# Reading a Nanobody Interface on an UrcA Family Protein, One Step at a Time

The target is an UrcA family protein from Burkholderiales, possibly just one domain of it: MEAVSVQYMKIKSGLVWAGLWWALVPHANAVIGPYPTIRVKELPDPLRSVWVELKPEMTPMSHCAVAFDSHTDGEKMLIRCSIHIKMSAEGERRAMRYCEEKRAEKNIKAPCRLVQE

The binder is a nanobody, and this is the starting design: QVQLQESGGGLVQAGGSLRLSCAASGNTISNKRIGWYRQAPGKEREFVAGIRRERTSYADSVKGRFTISRDNAKNTVYLQMNSLKPEDTAVYYCAATDIFSGDFYWGQGTQVTVSS

Folding the sequences together gives this model.
Amino acid sequence: MEAVSVQYMKIKSGLVWAGLWWALVPHANAVIGPYPTIRVKELPDPLRSVWVELKPEMTPMSHCAVAFDSHTDGEKMLIRCSIHIKMSAEGERRAMRYCEEKRAEKNIKAPCRLVQE
Amino acid sequence: QVQLQESGGGLVQAGGSLRLSCAASGNTISNKRIGWYRQAPGKEREFVAGIRRERTSYADSVKGRFTISRDNAKNTVYLQMNSLKPEDTAVYYCAATDIFSGDFYWGQGTQVTVSS
Repeated sequence: MEAVSVQYMKIKSGLVWAGLWWALVPHANAVIGPYPTIRVKELPDPLRSVWVELKPEMTPMSHCAVAFDSHTDGEKMLIRCSIHIKMSAEGERRAMRYCEEKRAEKNIKAPCRLVQE
Repeated sequence: QVQLQESGGGLVQAGGSLRLSCAASGNTISNKRIGWYRQAPGKEREFVAGIRRERTSYADSVKGRFTISRDNAKNTVYLQMNSLKPEDTAVYYCAATDIFSGDFYWGQGTQVTVSS
């Protein structure tokens, strides 16, 4: 496993799997774009109200992701935002990752989506 | 975790007033966003008013008639409802939003009925 490879020279003992390290990354933390989107007008009112209140603190690099199973079950609604990120792609990735982690905890069936105006 | 309990609902004539209370326990709400929402039978839950830090916001249908406020010492948020209309009839819920977790923590609701 630790015979020798280019990636081992910096790690001090080793590991063969250029892909093995990637295969061990927890799936809950791996969120790959492009991401599904939802328009602000399509949000349940509780989620839209939070987004509207946060909007003045957001920059073009800020992003919010939402998940909900219905417009009526408040217990199955979730919004996570990345507001203080300086790169748009990182902001999207963090918002989606946070949302999917929390969605799994809350057992919300519908996937997370990025909010678009 | 925070637990929320609404109170102050009831039956009132059009033009009258009510004050709703949202008392929180289990955690402080001074650093959370608190919102009032309402839901009439067969309708979706809709936003009424919100408070976060020193900022307040209101749905257009209630601006000028409703006022949201917070008493951090009592860990309580209030909704003063004036000039009530039959259209304001609904179950009113308060909700806390933890900006770090993104969850809503809902109360059980209090009924407000406005007769004409």

Numbering runs sequentially along each chain as shown. Nothing here was made or tested in a lab: the structures and the binding effects are all computed predictions.

The site mixes three kinds of surface. Helical stretches offer greasy residues (Pro46, Leu47, Val50, Leu54) beside two acids, Glu53 and Glu57, and two bases, Lys102 and Lys106. A strand runs from Met77 to Arg80, and a loop holds His71 to Glu75.

The starting nanobody matches much of this. In CDR1, Arg33 pairs with Glu53. In CDR2, Arg52 and Arg53 pair with Glu57. In CDR3, Phe104 sits on Pro46, Leu47 and Val50, while Asp103 pairs with both lysines. Framework residues Tyr37, Glu44, Phe47 and Trp106 hold the edges.

Each step below tests its swaps on the running best. Try answering before you read on.

## Arg52Lys/Arg55Ile/Phe104Thr

Is Arg52Lys/Arg55Ile/Phe104Thr an upgrade over the running best for predicted binding?

No, it's a large predicted downgrade, and the starting design remains the running best. Before the swaps, Arg52 forms a salt bridge with target Glu57, Arg55 lies near Pro56 and Glu57, and Phe104 covers Pro46, Leu47 and Val50. The variant's modelled pose is too uncertain to read new contacts from. One likely factor is that threonine is too small and polar to replace phenylalanine on a greasy patch.

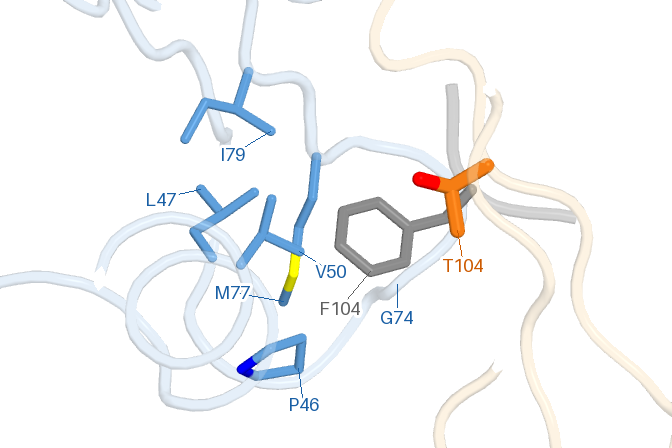
Close-up of Phe104Thr, the variant laid onto the earlier design's pose: old side chain gray, new one orange, and target residues including Pro46, Leu47 and Val50 blue. Throughout, dashed lines are the polar contacts of just the one model drawn; the text counts only contacts that most of the models share.

## Arg33Ile/Gly50Lys/Ser101Glu

Is Arg33Ile/Gly50Lys/Ser101Glu likely to be harmful to binding?

Yes, likely harmful, by prediction, so the running best is unchanged. Arg33 in CDR1 gives up its hydrogen bond to target Ser49 and its salt bridge with Glu53, and Ile33 finds no steady contact. Lys50 in CDR2 does pair with Glu53, and Glu101 in CDR3 reaches target Tyr98. Perhaps the new charge pair only replaces the old one, while Ser57 also loses its hydrogen bond to Glu53.

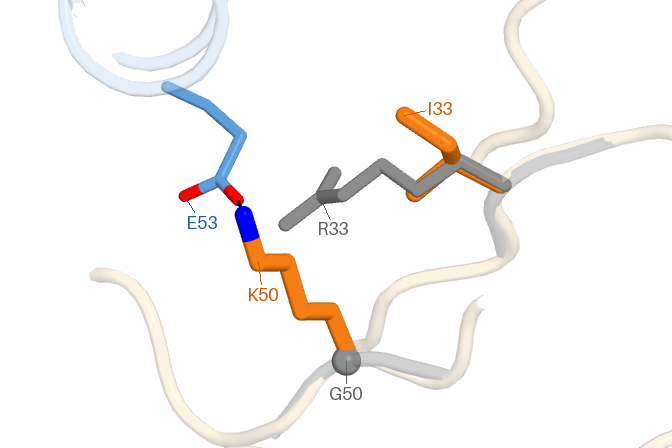
Close-up of Arg33Ile and Gly50Lys near target Glu53, with the old binder laid onto the new pose.

## Ile99Trp/Phe100Met

What would you expect Ile99Trp/Phe100Met, both in CDR3, to do to the strength of binding, if anything?

Probably strengthen it, the prediction says, and both swaps carry forward. Neither original residue has a steady target contact. Trp99 now lies against Leu54 and Cys81 and shares a backbone-to-backbone hydrogen bond with Cys81, while the backbone of Met100 bonds to Arg80. A plausible reason is that the large tryptophan covers greasy surface the isoleucine leaves open, though the two swaps are not separated.

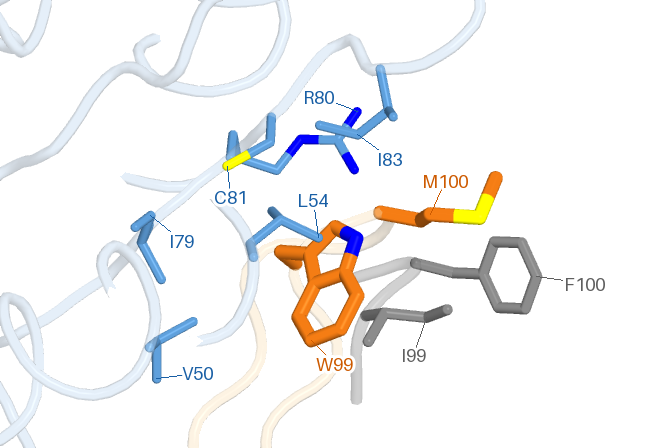
Close-up of Ile99Trp and Phe100Met beside target residues Val50, Leu54, Ile79, Arg80, Cys81 and Ile83.

## Thr97Ala/Gly102Leu

Is Thr97Ala/Gly102Leu an upgrade over the running best for predicted binding?

No, it's a large predicted downgrade, and neither swap is kept. Thr97 rests on target Val50, a contact Ala97 loses. Leu102 gains Val50, Leu54 and Ile79, yet Trp99 lets go of Cys81 entirely. It may be that a bulky side chain at position 102 crowds its neighbors in CDR3.

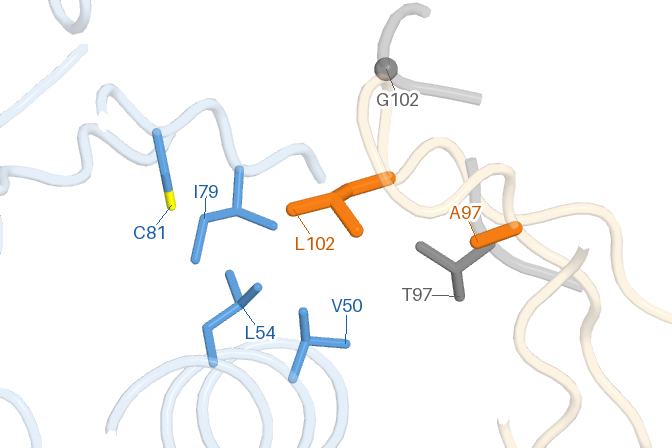
Close-up of Gly102Leu and Thr97Ala near target Val50, Leu54, Ile79 and Cys81, with the old binder laid onto the new pose.

## Arg33Glu/Thr97Asn/Met100Trp

Is Arg33Glu/Thr97Asn/Met100Trp likely to be harmful to binding?

Yes, likely very harmful, by prediction, and the running best stands. Arg33's bonds to Ser49 and Glu53 vanish, Asn97 loses Val50, and the whole pose shifts, with Tyr37 leaving Pro46 and Ser49. Position 100 keeps its backbone hydrogen bond to Arg80. The likeliest problem is charge: Glu33 brings a negative group towards the target's own acid, Glu53.

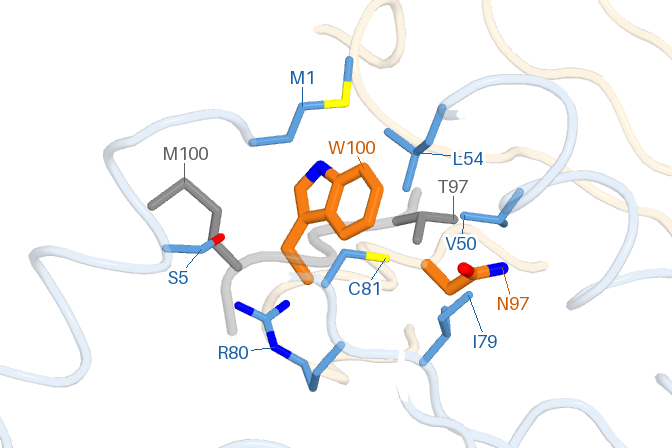
Close-up of Met100Trp and Thr97Asn, with target residues including Val50, Leu54, Ile79, Arg80 and Cys81.

## Arg33Phe/Ser101Asp

What would you expect Arg33Phe/Ser101Asp to do to the strength of binding, if anything?

Probably strengthen it, according to the prediction, and both swaps join the running best. Arg33 surrenders its salt bridge with Glu53, but Phe33 still packs against Ser49, Val50 and Glu53. Arg52 and Arg55 now pair with Glu53 instead, and Asp101 forms a salt bridge with target Lys102. The gain plausibly reflects better-placed charges, though which swap matters more is unknown.

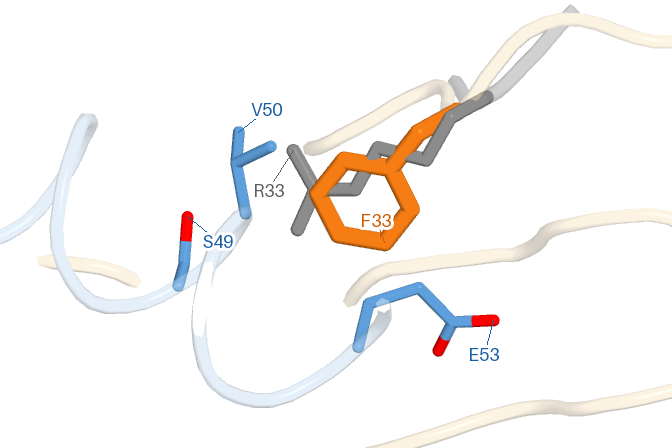
Close-up of Arg33Phe against target Ser49, Val50 and Glu53.

## Ser57Asn/Thr97Ile

Is Ser57Asn/Thr97Ile an upgrade over the running best for predicted binding?

No, it's a predicted downgrade, and both swaps are set aside. The contacts alone look respectable: Asn57 in CDR2 gains a hydrogen bond to target Glu53, Ile97 stays on Val50 as Thr97 did, and the backbone of Asp101 bonds to Arg80. The one listed loss is Phe33's packing on Ser49, which hardly accounts for the result.

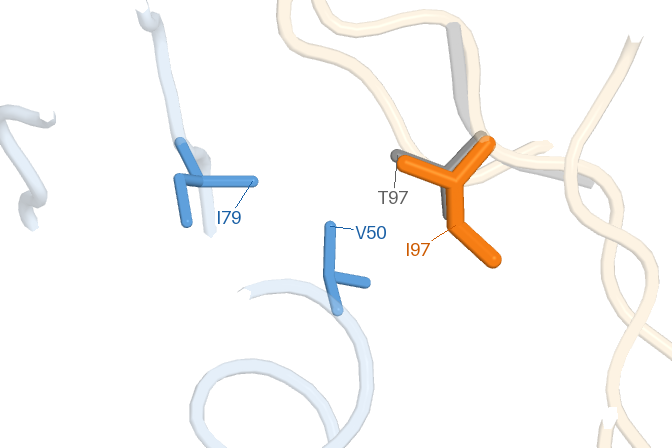
Close-up of Thr97Ile near target Val50 and Ile79.

## Thr97Val/Asp101Ala/Phe104Leu

Is Thr97Val/Asp101Ala/Phe104Leu likely to be harmful to binding?

Yes, likely harmful, by prediction, so the running best holds. Val97 keeps Val50, but Ala101 has no charge with which to hold target Lys102. Leu104 only grazes Leu47 and Val50, where Phe104 packs firmly on both and on Pro46. Arg52 also loses Glu53. Leucine's lack of a broad aromatic face may be part of the trouble.

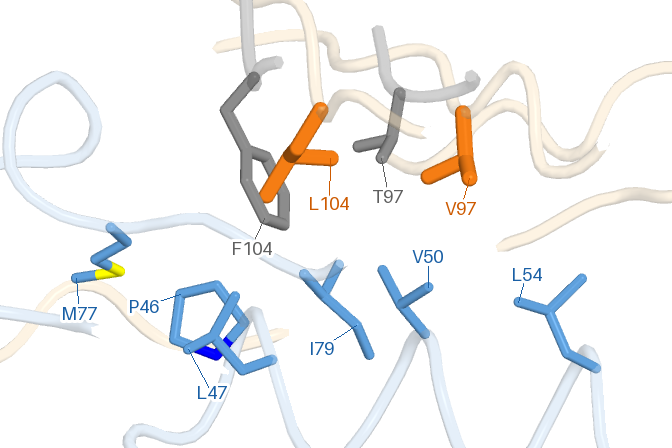
Close-up of Phe104Leu and Thr97Val, with target residues Pro46, Leu47, Val50, Leu54, Met77 and Ile79.

## Ser57Asn/Trp99Leu/Asp103Met

What would you expect Ser57Asn/Trp99Leu/Asp103Met to do to the strength of binding, if anything?

Probably strengthen it, the prediction says, and all three swaps carry forward. Asn57 gains a hydrogen bond to target Glu53. Leu99 keeps Leu54 but drops Trp99's contacts with Arg80, Cys81 and Ile83. Met103 trades Asp103's salt bridges with Lys102 and Lys106 for packing on both lysines and Leu78. Arg55 also pairs with Glu57. Methionine's long, greasy chain may suit this patch, but no single swap can claim the gain.

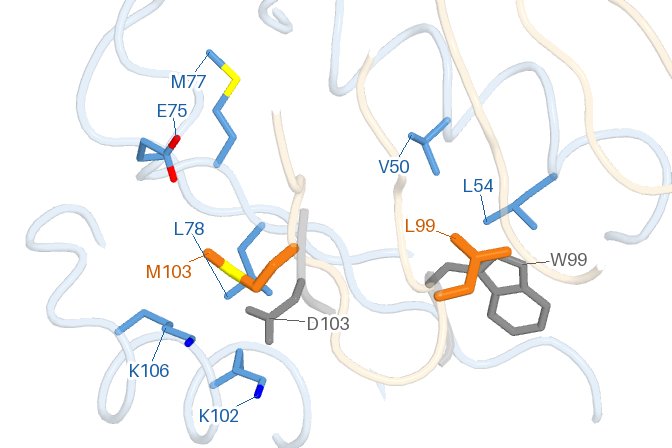
Close-up of Asp103Met and Trp99Leu, with target residues including Leu54, Leu78, Lys102 and Lys106.

## Arg55Phe/Thr97Val/Gly102Met

Is Arg55Phe/Thr97Val/Gly102Met an upgrade over the running best for predicted binding?

No, it's a large predicted downgrade, and the running best stays. Arg55 in CDR2 pairs with both Glu53 and Glu57, whereas Phe55 touches nothing steadily, probably because it has no charge to offer those acids. Val97 keeps Val50. Met102 packs on Leu54, Ile79, Arg80 and Cys81, but the backbone bond between Gly102 and Ile79 is gone.

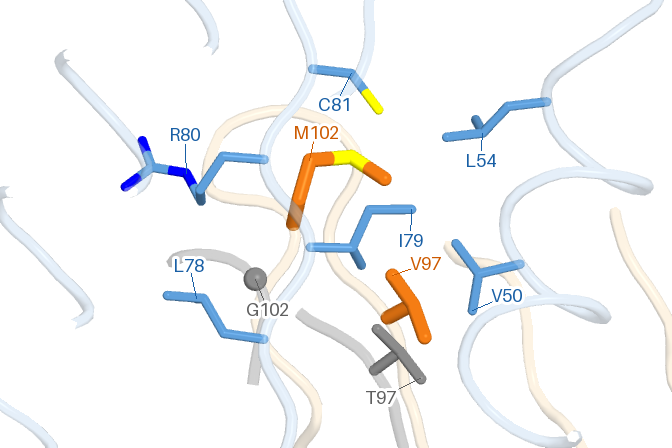
Close-up of Gly102Met and Thr97Val beside target Val50, Leu54, Leu78, Ile79, Arg80 and Cys81.

## Arg52Phe/Asp101Tyr

Is Arg52Phe/Asp101Tyr likely to be harmful to binding?

Yes, likely very harmful, by prediction, and neither swap is adopted. Phe52 still packs on target Glu53 but cannot replace Arg52's salt bridges with Glu53 and Glu57, the probable weak point. Tyr101 moves from Lys102 to Arg80, and the backbone bonds of Met100 to Arg80 and Gly102 to Ile79 both disappear.

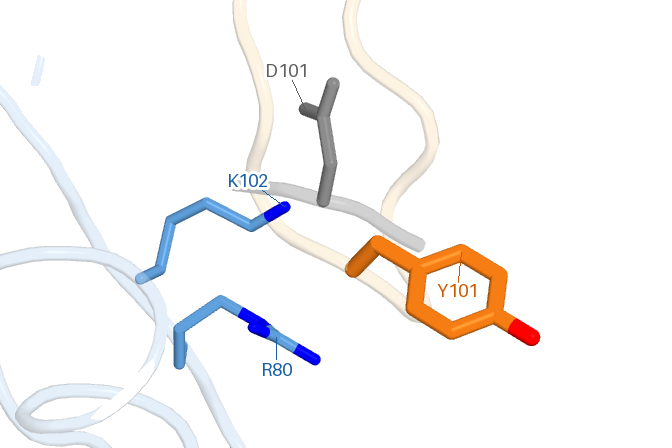
Close-up of Asp101Tyr near target Arg80 and Lys102.

## Ile34Val/Met103Asp

What would you expect Ile34Val/Met103Asp to do to the strength of binding, if anything?

Probably weaken it considerably, the prediction says, so the running best is unchanged. Position 34 in CDR1 has no steady target contact before or after. Asp103, the starting residue, recovers a salt bridge with Lys102 but loses Met103's packing on Leu78 and Lys106. Arg53 and Arg55 also lose Glu57. The shorter, charged aspartate probably covers the greasy part of this surface less well.

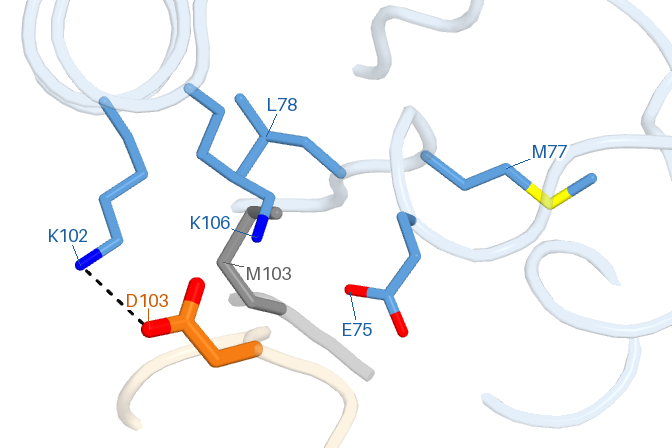
Close-up of Met103Asp among target residues Glu75, Met77, Leu78, Lys102 and Lys106.

## Arg55Tyr/Leu99Thr/Asp101Tyr

Is Arg55Tyr/Leu99Thr/Asp101Tyr an upgrade over the running best for predicted binding?

No, it's a large predicted downgrade, and all three swaps are dropped. Tyr55 has no steady contact in place of Arg55's pairing with Glu53 and Glu57, plausibly because it lacks the positive charge. Thr99 still touches Leu54. Tyr101 leaves Lys102 for a backbone bond to Arg80, and Met103 loses Leu78 and Lys106.

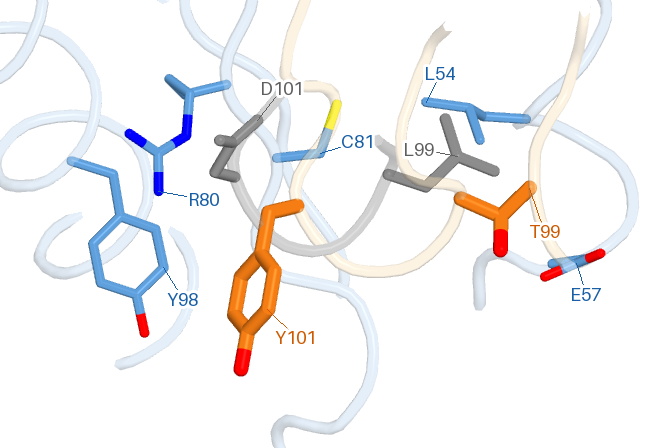
Close-up of Asp101Tyr and Leu99Thr near target Leu54, Glu57, Arg80, Cys81 and Tyr98, with the old binder laid onto the new pose.

## Arg52His/Thr97Ser/Gly102Asn

Is Arg52His/Thr97Ser/Gly102Asn likely to be harmful to binding?

Yes, likely very harmful, by prediction, and the running best remains. At stake are Arg52's salt bridges with target Glu53 and Glu57, Thr97's packing on Val50, and Gly102's backbone bond with Ile79. The new pose is too uncertain to say what replaces them. Histidine, usually less positively charged than arginine, may simply be a poorer partner for two acids.

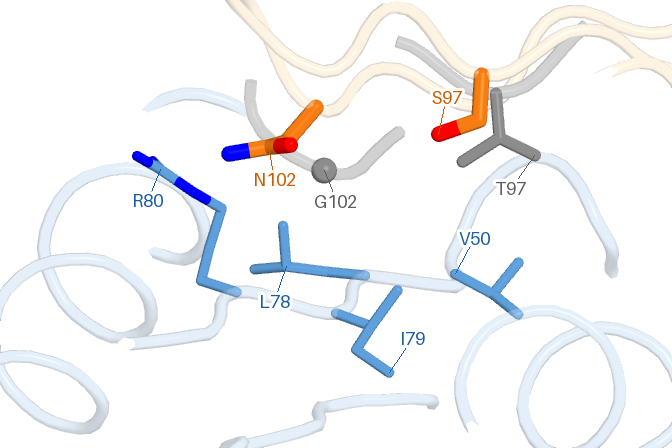
Close-up of Gly102Asn and Thr97Ser, the variant laid onto the earlier design's pose, with target Val50, Leu78, Ile79 and Arg80.

## Arg55Lys/Phe104Tyr

What would you expect Arg55Lys/Phe104Tyr to do to the strength of binding, if anything?

Probably weaken it greatly, the prediction says, and neither swap is kept. Lys55 keeps the positive charge yet makes no steady contact. Tyr104 holds only Val50, where Phe104 also covers Pro46, Leu47 and Met77. The pose shifts, and Phe33 loses Ser49 and Val50. Tyrosine's added polar group may sit poorly on this greasy surface.

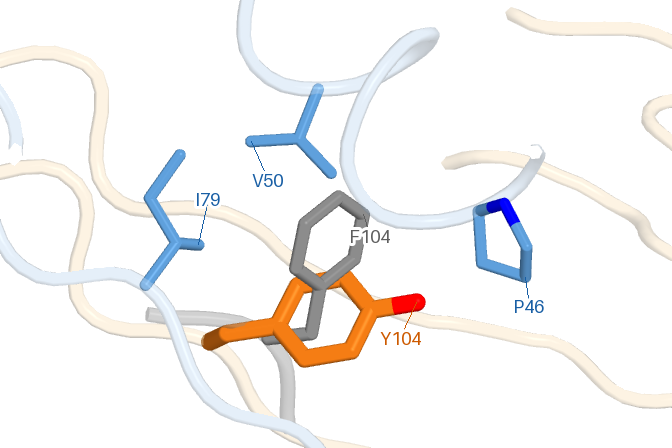
Close-up of Phe104Tyr near target Pro46, Val50 and Ile79, with the old binder laid onto the new pose.

## Asn57Ser/Met100Phe

Is Asn57Ser/Met100Phe an upgrade over the running best for predicted binding?

No, it's a predicted downgrade, and the running best stands. Ser57 loses Asn57's hydrogen bond to target Glu53, perhaps because serine is shorter. Phe100 keeps the backbone bond to Arg80, so that contact does not explain the drop. Arg55 also loses Pro56 and its bond to the backbone of Glu53.

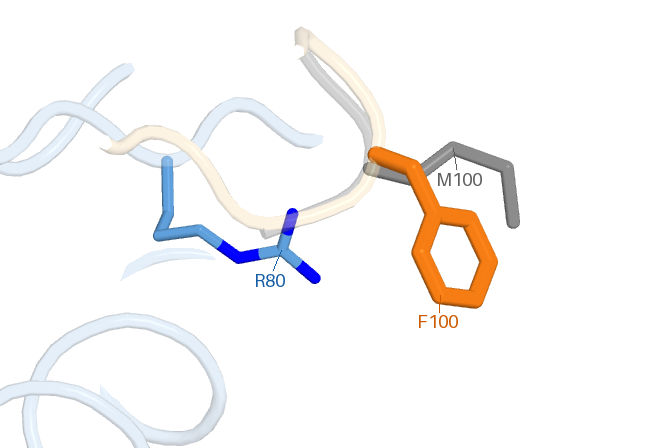
Close-up of Met100Phe beside target Arg80.

## The design that comes out ahead

The overall best is the design carrying Arg33Phe, Ser57Asn, Ile99Leu, Phe100Met, Ser101Asp and Asp103Met relative to the start, and it is predicted to bind far better than the starting nanobody: QVQLQESGGGLVQAGGSLRLSCAASGNTISNKFIGWYRQAPGKEREFVAGIRRERTNYADSVKGRFTISRDNAKNTVYLQMNSLKPEDTAVYYCAATDLMDGMFYWGQGTQVTVSS

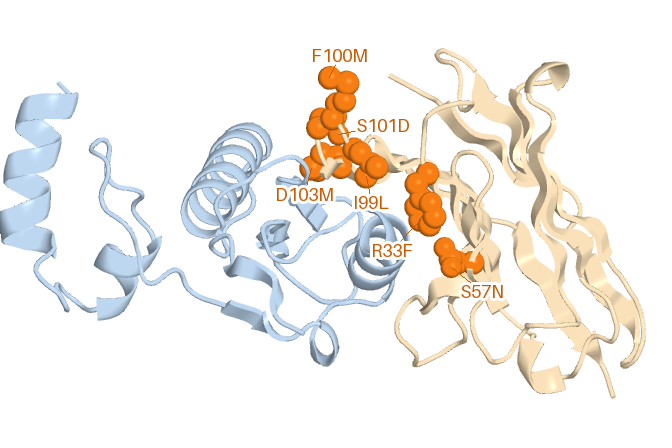
The whole final complex, target pale blue and binder pale orange, with the side chains that differ from the start shown as orange spheres.

## What this target wants from a binder

The predictions favor arginines in CDR2 facing the target's Glu53 and Glu57. Every replacement tried at positions 52 and 55 falls in a losing combination, even lysine, so positive charge alone does not seem to be enough. Asparagine at 57 adds a hydrogen bond to Glu53, but it appears in both a losing and a winning combination, so its own value is unsettled.

They also favor an aromatic, greasy Phe104 over Pro46, Leu47 and Val50: threonine, leucine and tyrosine all arrive with losses. Phe33 suits the neighboring surface, while an acid there would face Glu53.

Along the rest of CDR3, the favored pattern is Leu99 on Leu54, Asp101 near Lys102, and Met103 across Leu78 and the lysines. Met100 does its visible work through its backbone, which does not explain why its replacements lose. Thr97 and Gly102 are best left alone: every swap there belongs to a losing set, even when packing on Val50 survives or new contacts appear.

What to avoid, then, is removing charge opposite the two acids, adding polarity to the greasy patch, or adding bulk at Gly102. Because most swaps were tried together, treat these as leanings, not isolated effects.